# Editing a nanobody against a Chloroflexota Rieske domain-containing protein

Target, a Rieske domain-containing protein from Chloroflexota: MYYQKVATLADVRPGETKQVSPRSGIHILLCNVAGIMYAVKDACTHDGGILGWGGLEGNIIECPRHGAQFDVITGGVVAPPAGTPLLTYAVRIVGQDIEVGLEA

Starting nanobody, numbered sequentially along the chain, as is the target: QVQLQESGGGLVQPGGSLRLSCAASGSVDSIDVMGWYRQAPGKQREQVATILDSGSPRYADSVKGRFTISRDNAKNTVYLQMNSLKPEDTAVYYCNAKYYDLRGIPHESWGQGTQVTVSS

Folding the sequences together gives this model.
Amino acid sequence: MYYQKVATLADVRPGETKQVSPRSGIHILLCNVAGIMYAVKDACTHDGGILGWGGLEGNIIECPRHGAQFDVITGGVVAPPAGTPLLTYAVRIVGQDIEVGLEA
Amino acid sequence: QVQLQESGGGLVQPGGSLRLSCAASGSVDSIDVMGWYRQAPGKQREQVATILDSGSPRYADSVKGRFTISRDNAKNTVYLQMNSLKPEDTAVYYCNAKYYDLRGIPHESWGQGTQVTVSS
Repeated sequence: MYYQKVATLADVRPGETKQVSPRSGIHILLCNVAGIMYAVKDACTHDGGILGWGGLEGNIIECPRHGAQFDVITGGVVAPPAGTPLLTYAVRIVGQDIEVGLEA
Repeated sequence: QVQLQESGGGLVQPGGSLRLSCAASGSVDSIDVMGWYRQAPGKQREQVATILDSGSPRYADSVKGRFTISRDNAKNTVYLQMNSLKPEDTAVYYCNAKYYDLRGIPHESWGQGTQVTVSS
């Protein structure tokens, strides 16, 4: 596992999300929950819908396609139709940089 | 591809109102998210309001309580009612649509923009 810079703190204010793609085929949604940065796979586990098109309310992201909801802290399902949790990524802050942990 | 046609911009005095409209056309079953963004000179484009196909809206903090987004899915049209306008609302307003094409590929379309100017 290695860390890669994907954004800065100025890019993602509290309550905001940002879609990042640090490597081909990897799509991550950064979620700023009250000043704490989380990272999840930017694809609904129900149908692959783009989560970054939806809205973040507190720690809950809603997929705009069919309304599945997930807890971005744990990846856990909060509301159907999704039945499996999101993949989560390790996040660290280095200075002003947001870095995510990736597999080599 | 989805094409977007905006209307309703103009010059208005502070405290006034405008209603923006954006009609979408093209070969799609539905448009997942429609919305309005704005860009003032020398500033980055920012989200103003978005609305899901279900009708669920989201607003930037700077416009909450003053602006209302709505959509008519039968006409594929999104509206922005702007009340209590301030000079700080002066910008080019852009319509945006996010959708999947018939092959399931995600797309994002932008309108050409409509100028809103708030000054006495």

All structures and binding effects here were computed rather than measured, and they may be mistaken.

## Round 1: p.Lys98Leu

Lys98, in the binder's CDR3, packed against target Trp53. The binder bearing p.Lys98Leu was predicted to underperform the parent, which was the starting design, and the edit was dropped. The variant had no reliable docking position. Lysine can lay its long chain and positive charge against an aromatic ring, which leucine may have been unable to mimic.

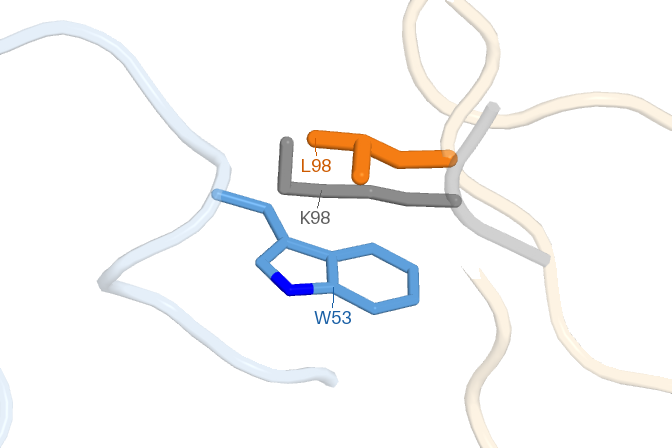
The p.Lys98Leu edit beside target Trp53, with the old side chain gray, the new one orange and target residues blue. Only one of the repeated predictions is pictured each time, with dashes for its possible hydrogen bonds; some don't hold up in repeat predictions, and the text doesn't count them.

## Round 2: p.Pro106Arg

Pro106, also in CDR3, rested on target Ile50 and Trp53. This edit was expected to weaken binding greatly and was discarded. No dependable complex emerged. A long, charged arginine probably suited that nonpolar patch poorly, and the loop may have missed proline's rigidity.

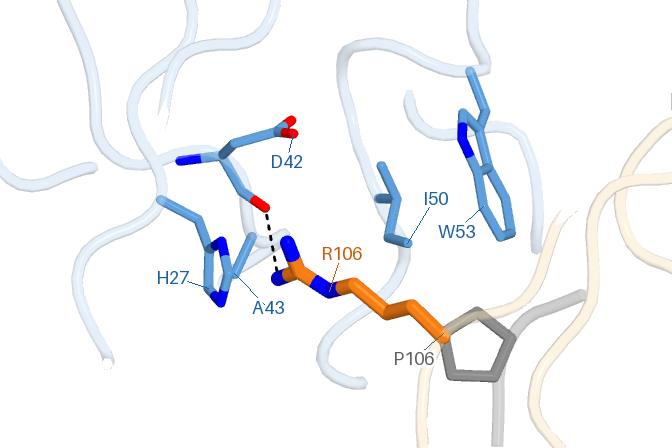
The p.Pro106Arg edit with target Ile50, Trp53 and nearby residues.

## Round 3: p.Lys98Tyr

Here an aromatic ring replaced the binder lysine lying against target Trp53. The predicted hold on the target was much looser, so Lys98 stayed. The placement was again uncertain. Since leucine had also fared poorly, the site seemed to need lysine's charge or slender shape more than nonpolar bulk.

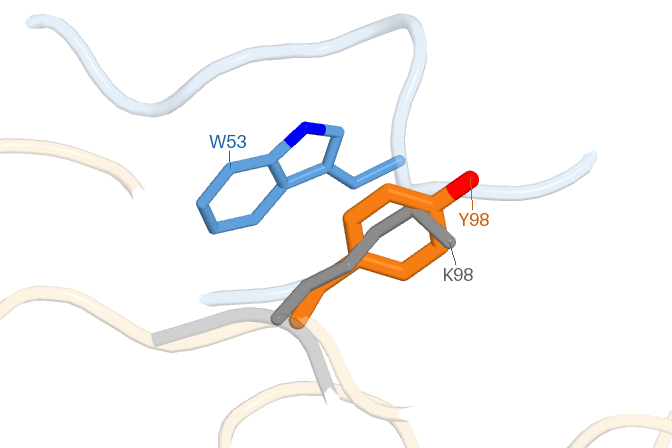
The p.Lys98Tyr edit beside target Trp53.

## Round 4: p.Val33Thr/p.Arg58Asn/p.Tyr99Phe

Binder Val33 (CDR1) packed on target Pro64, Arg58 (CDR2) lay against target Gly55, and Tyr99 (CDR3) only grazed target Trp53. With these edits in place, the modelled target was engaged far worse than by the parent, and none was kept. The variant could not be placed with confidence. A hydroxyl beside Pro64 or a shorter reach at 58 might have hurt, but the effects could not be separated.

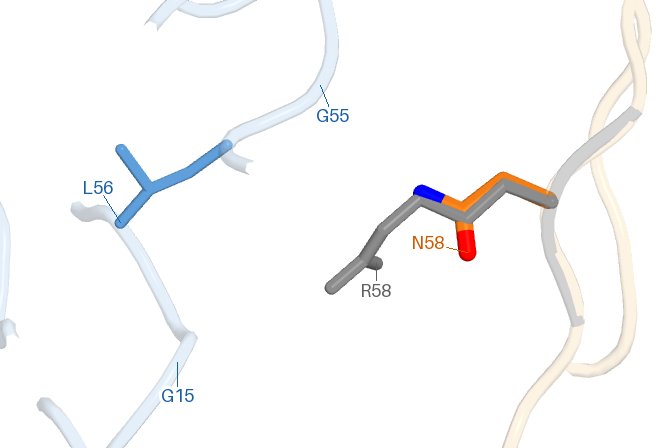
The p.Arg58Asn edit near target Gly15, Gly55 and Leu56, with the variant laid onto the parent's pose.

## Round 5: p.Asp32Glu/p.Tyr100Trp/p.Pro106Arg

Binder Asp32 (CDR1) touched target Trp53 and formed a salt bridge with Arg65. Binder Tyr100 (CDR3) hydrogen-bonded to the target's Ile50 backbone and packed on Ile50, Trp53 and Arg65, while Pro106 sat on Ile50 and Trp53.

Next to the parent, this variant was predicted to bind far worse and was set aside. It yielded no trustworthy pose. Arg106 had been very costly alone, so little could be inferred about the other edits.

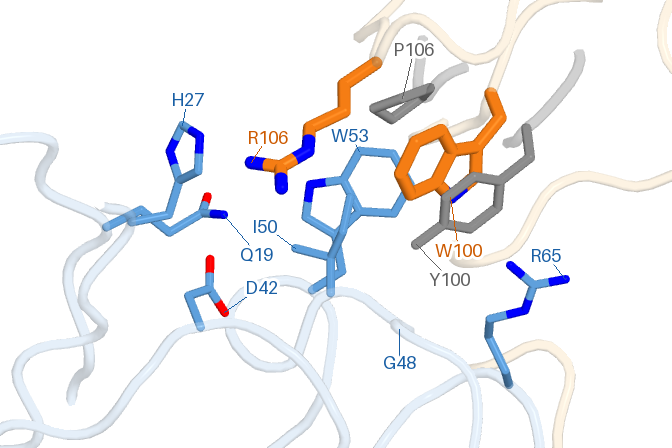
The p.Tyr100Trp and p.Pro106Arg edits with target residues including Ile50, Trp53 and Arg65.

## Round 6: p.Asp53Leu

The binder's Asp53, in CDR2, had no consistent contact with the target. Given p.Asp53Leu, the model expected improved binding, and this variant became the parent.

Leu53 packed on target Arg65, and its backbone hydrogen-bonded to that of target Pro64. Binder Asp32 added packing on Arg65, and binder Leu52 reached target Gly54 and Glu62. Leucine likely covered the hydrocarbon stem of Arg65 without the cost of burying a charge, letting CDR2 settle against the target's loop.

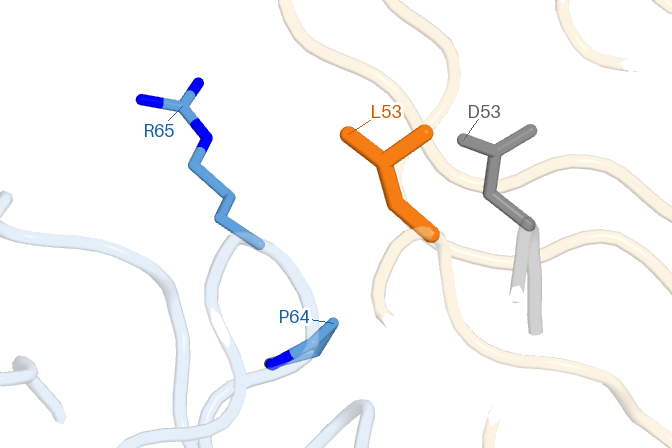
The p.Asp53Leu edit beside target Pro64 and Arg65.

## Round 7: p.Ser54Leu/p.Lys98Phe/p.Tyr100Ile

Binder Ser54 (CDR2) hydrogen-bonded to target Glu62 and, backbone to backbone, to Pro64. Binder Lys98 and Tyr100 still leaned on target Trp53, with Tyr100 also reaching Ile50 and Arg65.

The binder bearing these edits fell far short of the parent in the predictions and went no further. Its docking was unresolved. Losing Lys98 was a plausible cause, given the earlier rounds, though the other edits may have contributed.

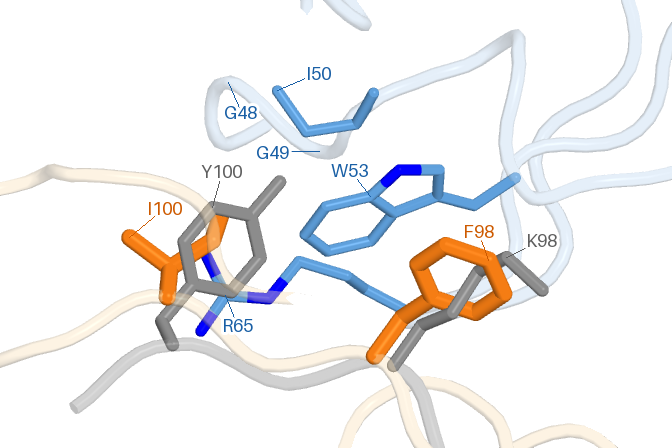
The p.Tyr100Ile and p.Lys98Phe edits with target Gly48, Gly49, Ile50, Trp53 and Arg65.

## Round 8: p.Tyr99Leu

Binder Tyr99 made only glancing contact with target Trp53. The edit was expected to leave binding about as it was, and the parent stood. Leu99 was just as peripheral, although binder Val33 lost its packing on target Pro64. This side chain apparently contributed little.

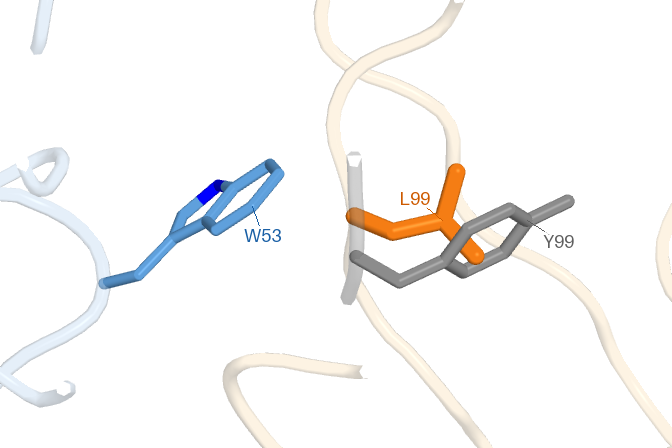
The p.Tyr99Leu edit near target Trp53.

## Round 9: p.Asp32Asn/p.Arg58His/p.Tyr100Phe

In the parent, binder Asp32 packed on target Trp53, Pro64 and Arg65, pairing with the arginine's charge. Binder Arg58 formed a salt bridge with target Glu57, and Tyr100 kept its Ile50 backbone bond and surrounding packing. The predicted hold after these edits was neither tighter nor looser, so they were not adopted.

Asn32 packed on target Pro64 and bonded to its backbone. His58 touched target Gly55 and Glu57, hydrogen-bonding to the latter. Phe100 lost the hydrogen bond but covered target Gly49, Ile50, Trp53 and Arg65. Binder Leu53 and Ser54 lost their Pro64 backbone bonds, and Leu53 left Arg65. Gains and losses seemed to cancel.

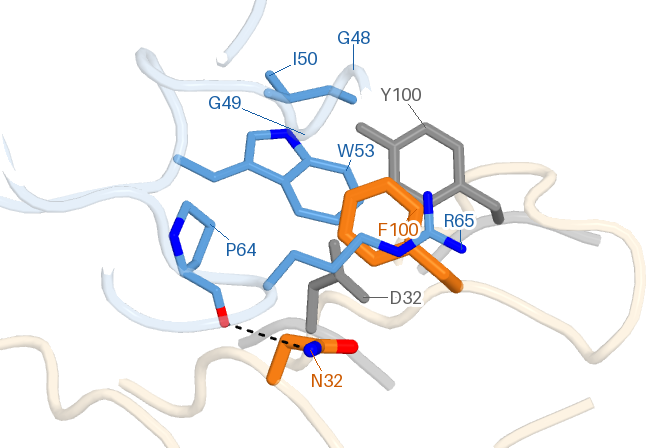
The p.Tyr100Phe and p.Asp32Asn edits with target residues including Ile50, Trp53, Pro64 and Arg65.

## Round 10: p.Leu52Trp/p.Tyr99Gln

Binder Leu52 (CDR2) packed on target Gly54, Glu62 and Pro64, while Tyr99 skimmed Trp53. With these edits, the target was predicted to be engaged about as well as by the parent, which was retained.

Trp52 extended the packing to target Gly55, and Gln99 stayed marginal. However, binder Ser54 and Ser56 lost hydrogen bonds to target Glu62, and binder Val33 left target Trp53, perhaps offsetting the broader coverage.

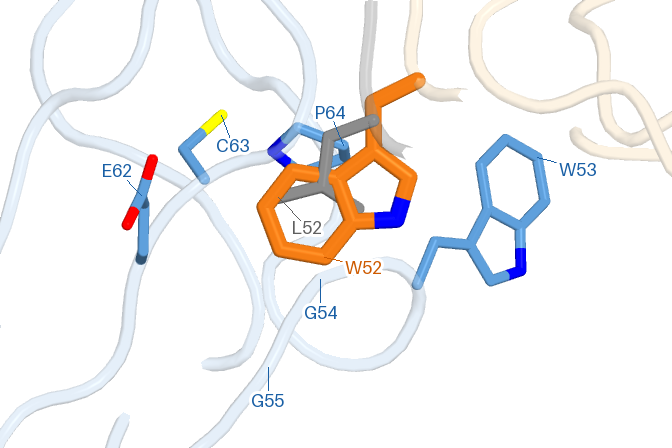
The p.Leu52Trp edit with target residues including Gly54, Gly55, Glu62 and Pro64.

## Round 11: p.Leu52Lys/p.Tyr99Met/p.Tyr100Val

These edits replaced binder Leu52 over target Gly54, Glu62 and Pro64, the peripheral Tyr99, and Tyr100 against target Ile50, Trp53 and Arg65. The variant was predicted to bind about as well as the parent and was not carried forward.

Lys52 formed a salt bridge with target Glu62, bonded to the Gly54 backbone and still packed on Gly54 and Pro64. Met99 hardly touched the target, and Val100 kept only the packing on Ile50 and Trp53. Binder Ser54 traded its Glu62 bond for a backbone bond with target Arg65. The new polar contacts may have compensated for tyrosine's lost ones.

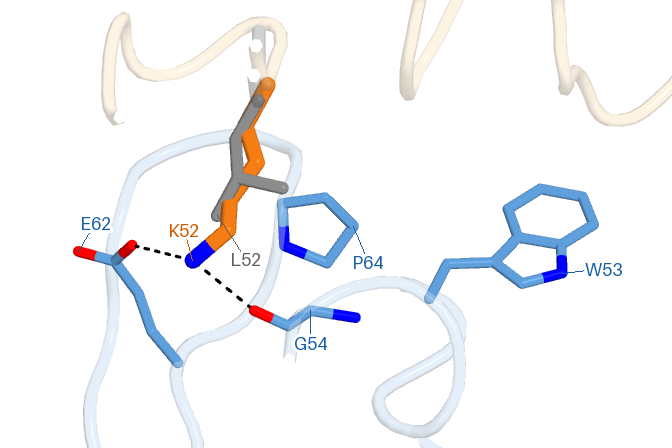
The p.Leu52Lys edit with target Trp53, Gly54, Glu62 and Pro64.

## Round 12: p.Asp32His/p.Leu52Ile

Binder Asp32 provided the salt bridge to target Arg65 and packed on Trp53 and Pro64, while Leu52 spanned target Gly54, Glu62 and Pro64. Given this pair, the model expected diminished binding, and the parent stayed.

His32 merely packed on Arg65, and Ile52 touched only Pro64. Binder Leu53 lost both its contacts, and Val33 lost target Trp53. Unlike in round 9, no new hydrogen bonds made up for the losses, which probably explained the difference.

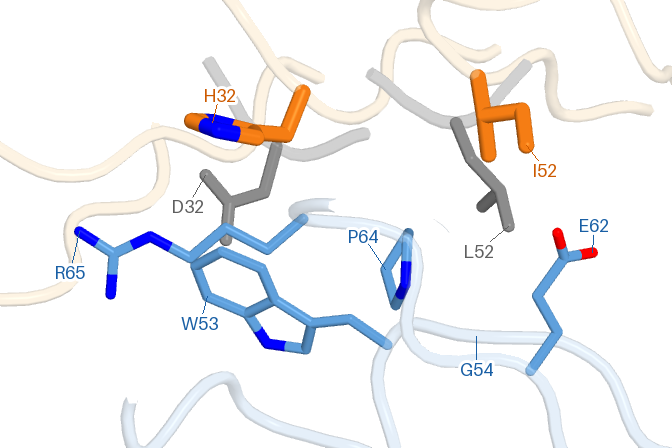
The p.Leu52Ile and p.Asp32His edits with target Trp53, Gly54, Glu62, Pro64 and Arg65.

## Round 13: p.Arg58Tyr/p.Tyr99Arg

Binder Arg58 was paired with target Glu57, and Tyr99 lay at the fringe of target Trp53. The binder bearing both edits was predicted to outperform the parent and took its place.

Tyr58 packed on target Gly55 and Leu56 and hydrogen-bonded to Glu62, while Arg99 remained peripheral. Binder Glu46 gained a salt bridge with target Arg13, but Asp32 lost its contacts with target Trp53 and Arg65. A flat ring with a hydroxyl plausibly suited the exposed glycine and nearby acid, though neither edit was tested alone.

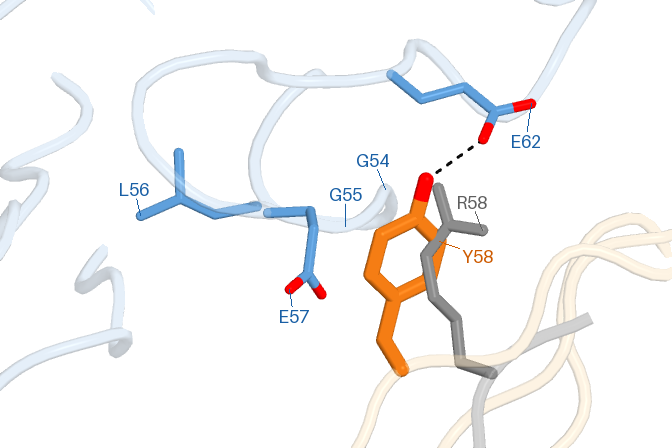
The p.Arg58Tyr edit with target Gly54, Gly55, Leu56, Glu57 and Glu62.

## Round 14: p.Leu52Trp/p.Arg99Tyr/p.Tyr100Met

Binder Leu52 now packed on target Glu62 and Pro64, and Arg99 brushed Trp53. Binder Tyr100 bonded to the target's Ile50 backbone and packed on Trp53 and Arg65. These edits were expected to improve binding, giving a new parent.

The pose shifted. Trp52 covered target Gly54, Gly55, Glu62 and Pro64, Met100 packed on Ile50 and Trp53, and Tyr99 stayed at the edge. Binder Asp32 regained target Trp53 and its Arg65 salt bridge. Lost were the contacts of binder Val33, Glu46 and Ser56 with target Trp53, Arg13 and Glu62, respectively. Trp52 had brought no net gain in round 10, so any benefit may have depended on Tyr58 or the flexible Met100.

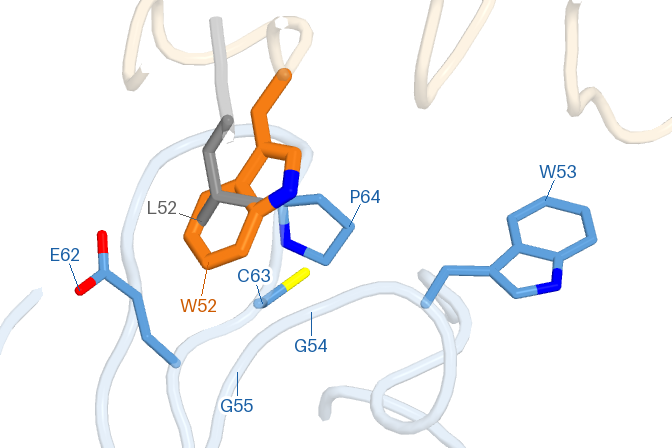
The p.Leu52Trp edit with target Trp53, Gly54, Gly55, Glu62, Cys63 and Pro64.

## Round 15: p.Trp52Leu/p.Leu53Val/p.His107Thr

Binder Trp52 lay across target Gly54, Gly55, Glu62 and Pro64. Binder Leu53 bonded to the Pro64 backbone and packed on Arg65, while His107 (CDR3) scarcely reached target Trp53. The predicted hold after the edits was looser, so they were discarded.

Leu52 missed Gly55, Val53 kept only the Arg65 packing, and Thr107 stayed marginal. Binder Ser54 lost its backbone bonds to target Pro64 and Arg65, and Val33 moved from Pro64 to target Trp53. Renewed bonds from binder Ser54 and Ser56 to target Glu62 apparently could not replace the backbone pairing.

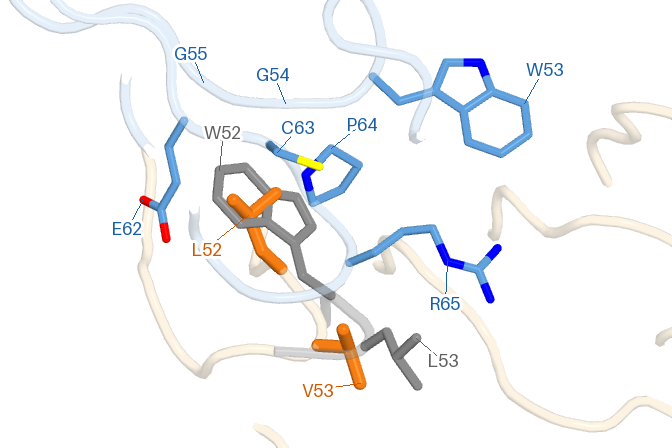
The p.Trp52Leu and p.Leu53Val edits with target residues including Gly55, Glu62, Pro64 and Arg65.

## Round 16: p.Ser56Thr/p.Pro106Ile

Binder Ser56 (CDR2) just grazed target Glu62, and Pro106 packed on target Ile50 and Trp53. With these edits in place, predicted engagement was far worse than the parent's, and neither was kept.

Both new residues made the same contacts as before, and binder Met100 lost target Trp53. That hardly explained so large a drop. Together with round 2, it suggested that proline helped shape CDR3, although Thr56 could not be ruled out.

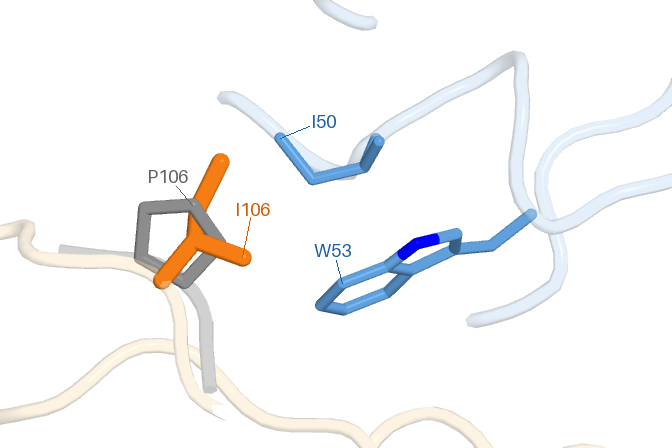
The p.Pro106Ile edit beside target Ile50 and Trp53.

## What the predictions favor

The best design came from round 14 and carried p.Leu52Trp/p.Asp53Leu/p.Arg58Tyr/p.Tyr100Met. It was predicted to bind far better than the start, with a confidently modelled interface.

Final sequence: QVQLQESGGGLVQPGGSLRLSCAASGSVDSIDVMGWYRQAPGKQREQVATIWLSGSPYYADSVKGRFTISRDNAKNTVYLQMNSLKPEDTAVYYCNAKYMDLRGIPHESWGQGTQVTVSS

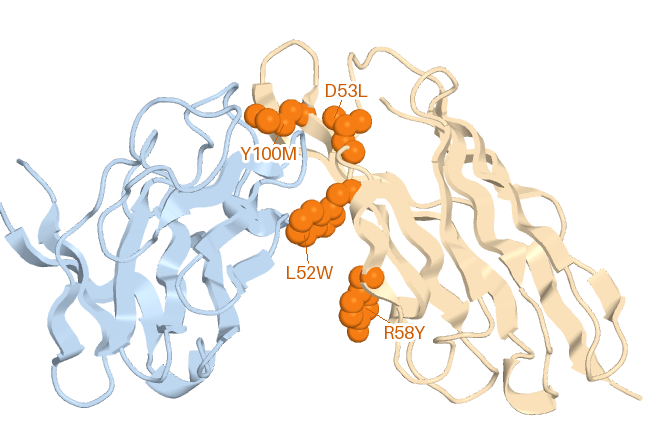
The whole final complex, with the target pale blue, the binder pale orange and side chains that differ from the start as orange spheres.

Around target Ile50 and Trp53, the predictions favored keeping binder Lys98 and Pro106, with nonpolar packing from position 100. Methionine served there, and the tyrosine hydroxyl appeared dispensable. Position 99 tolerated varied side chains.

At the target's Pro64 and Arg65 loop, they favored binder Leu53, the only gain traced to a single edit, and backbone pairing through Leu53 and Ser54. Binder Val33 supplied packing on Pro64, and the acidic Asp32 paired with Arg65. Over target Gly54 and Gly55, a broad Trp52 was favored in the final combination. Tyr58 arrived with an improvement but was not among the final design's main contacts.

The predictions argued against replacing binder Lys98 with leucine or an aromatic residue, and against giving up Pro106. More tentatively, they disfavored the beta-branched Ile52 and Val53, each tried in a variant that lost backbone pairing between CDR2 and the target.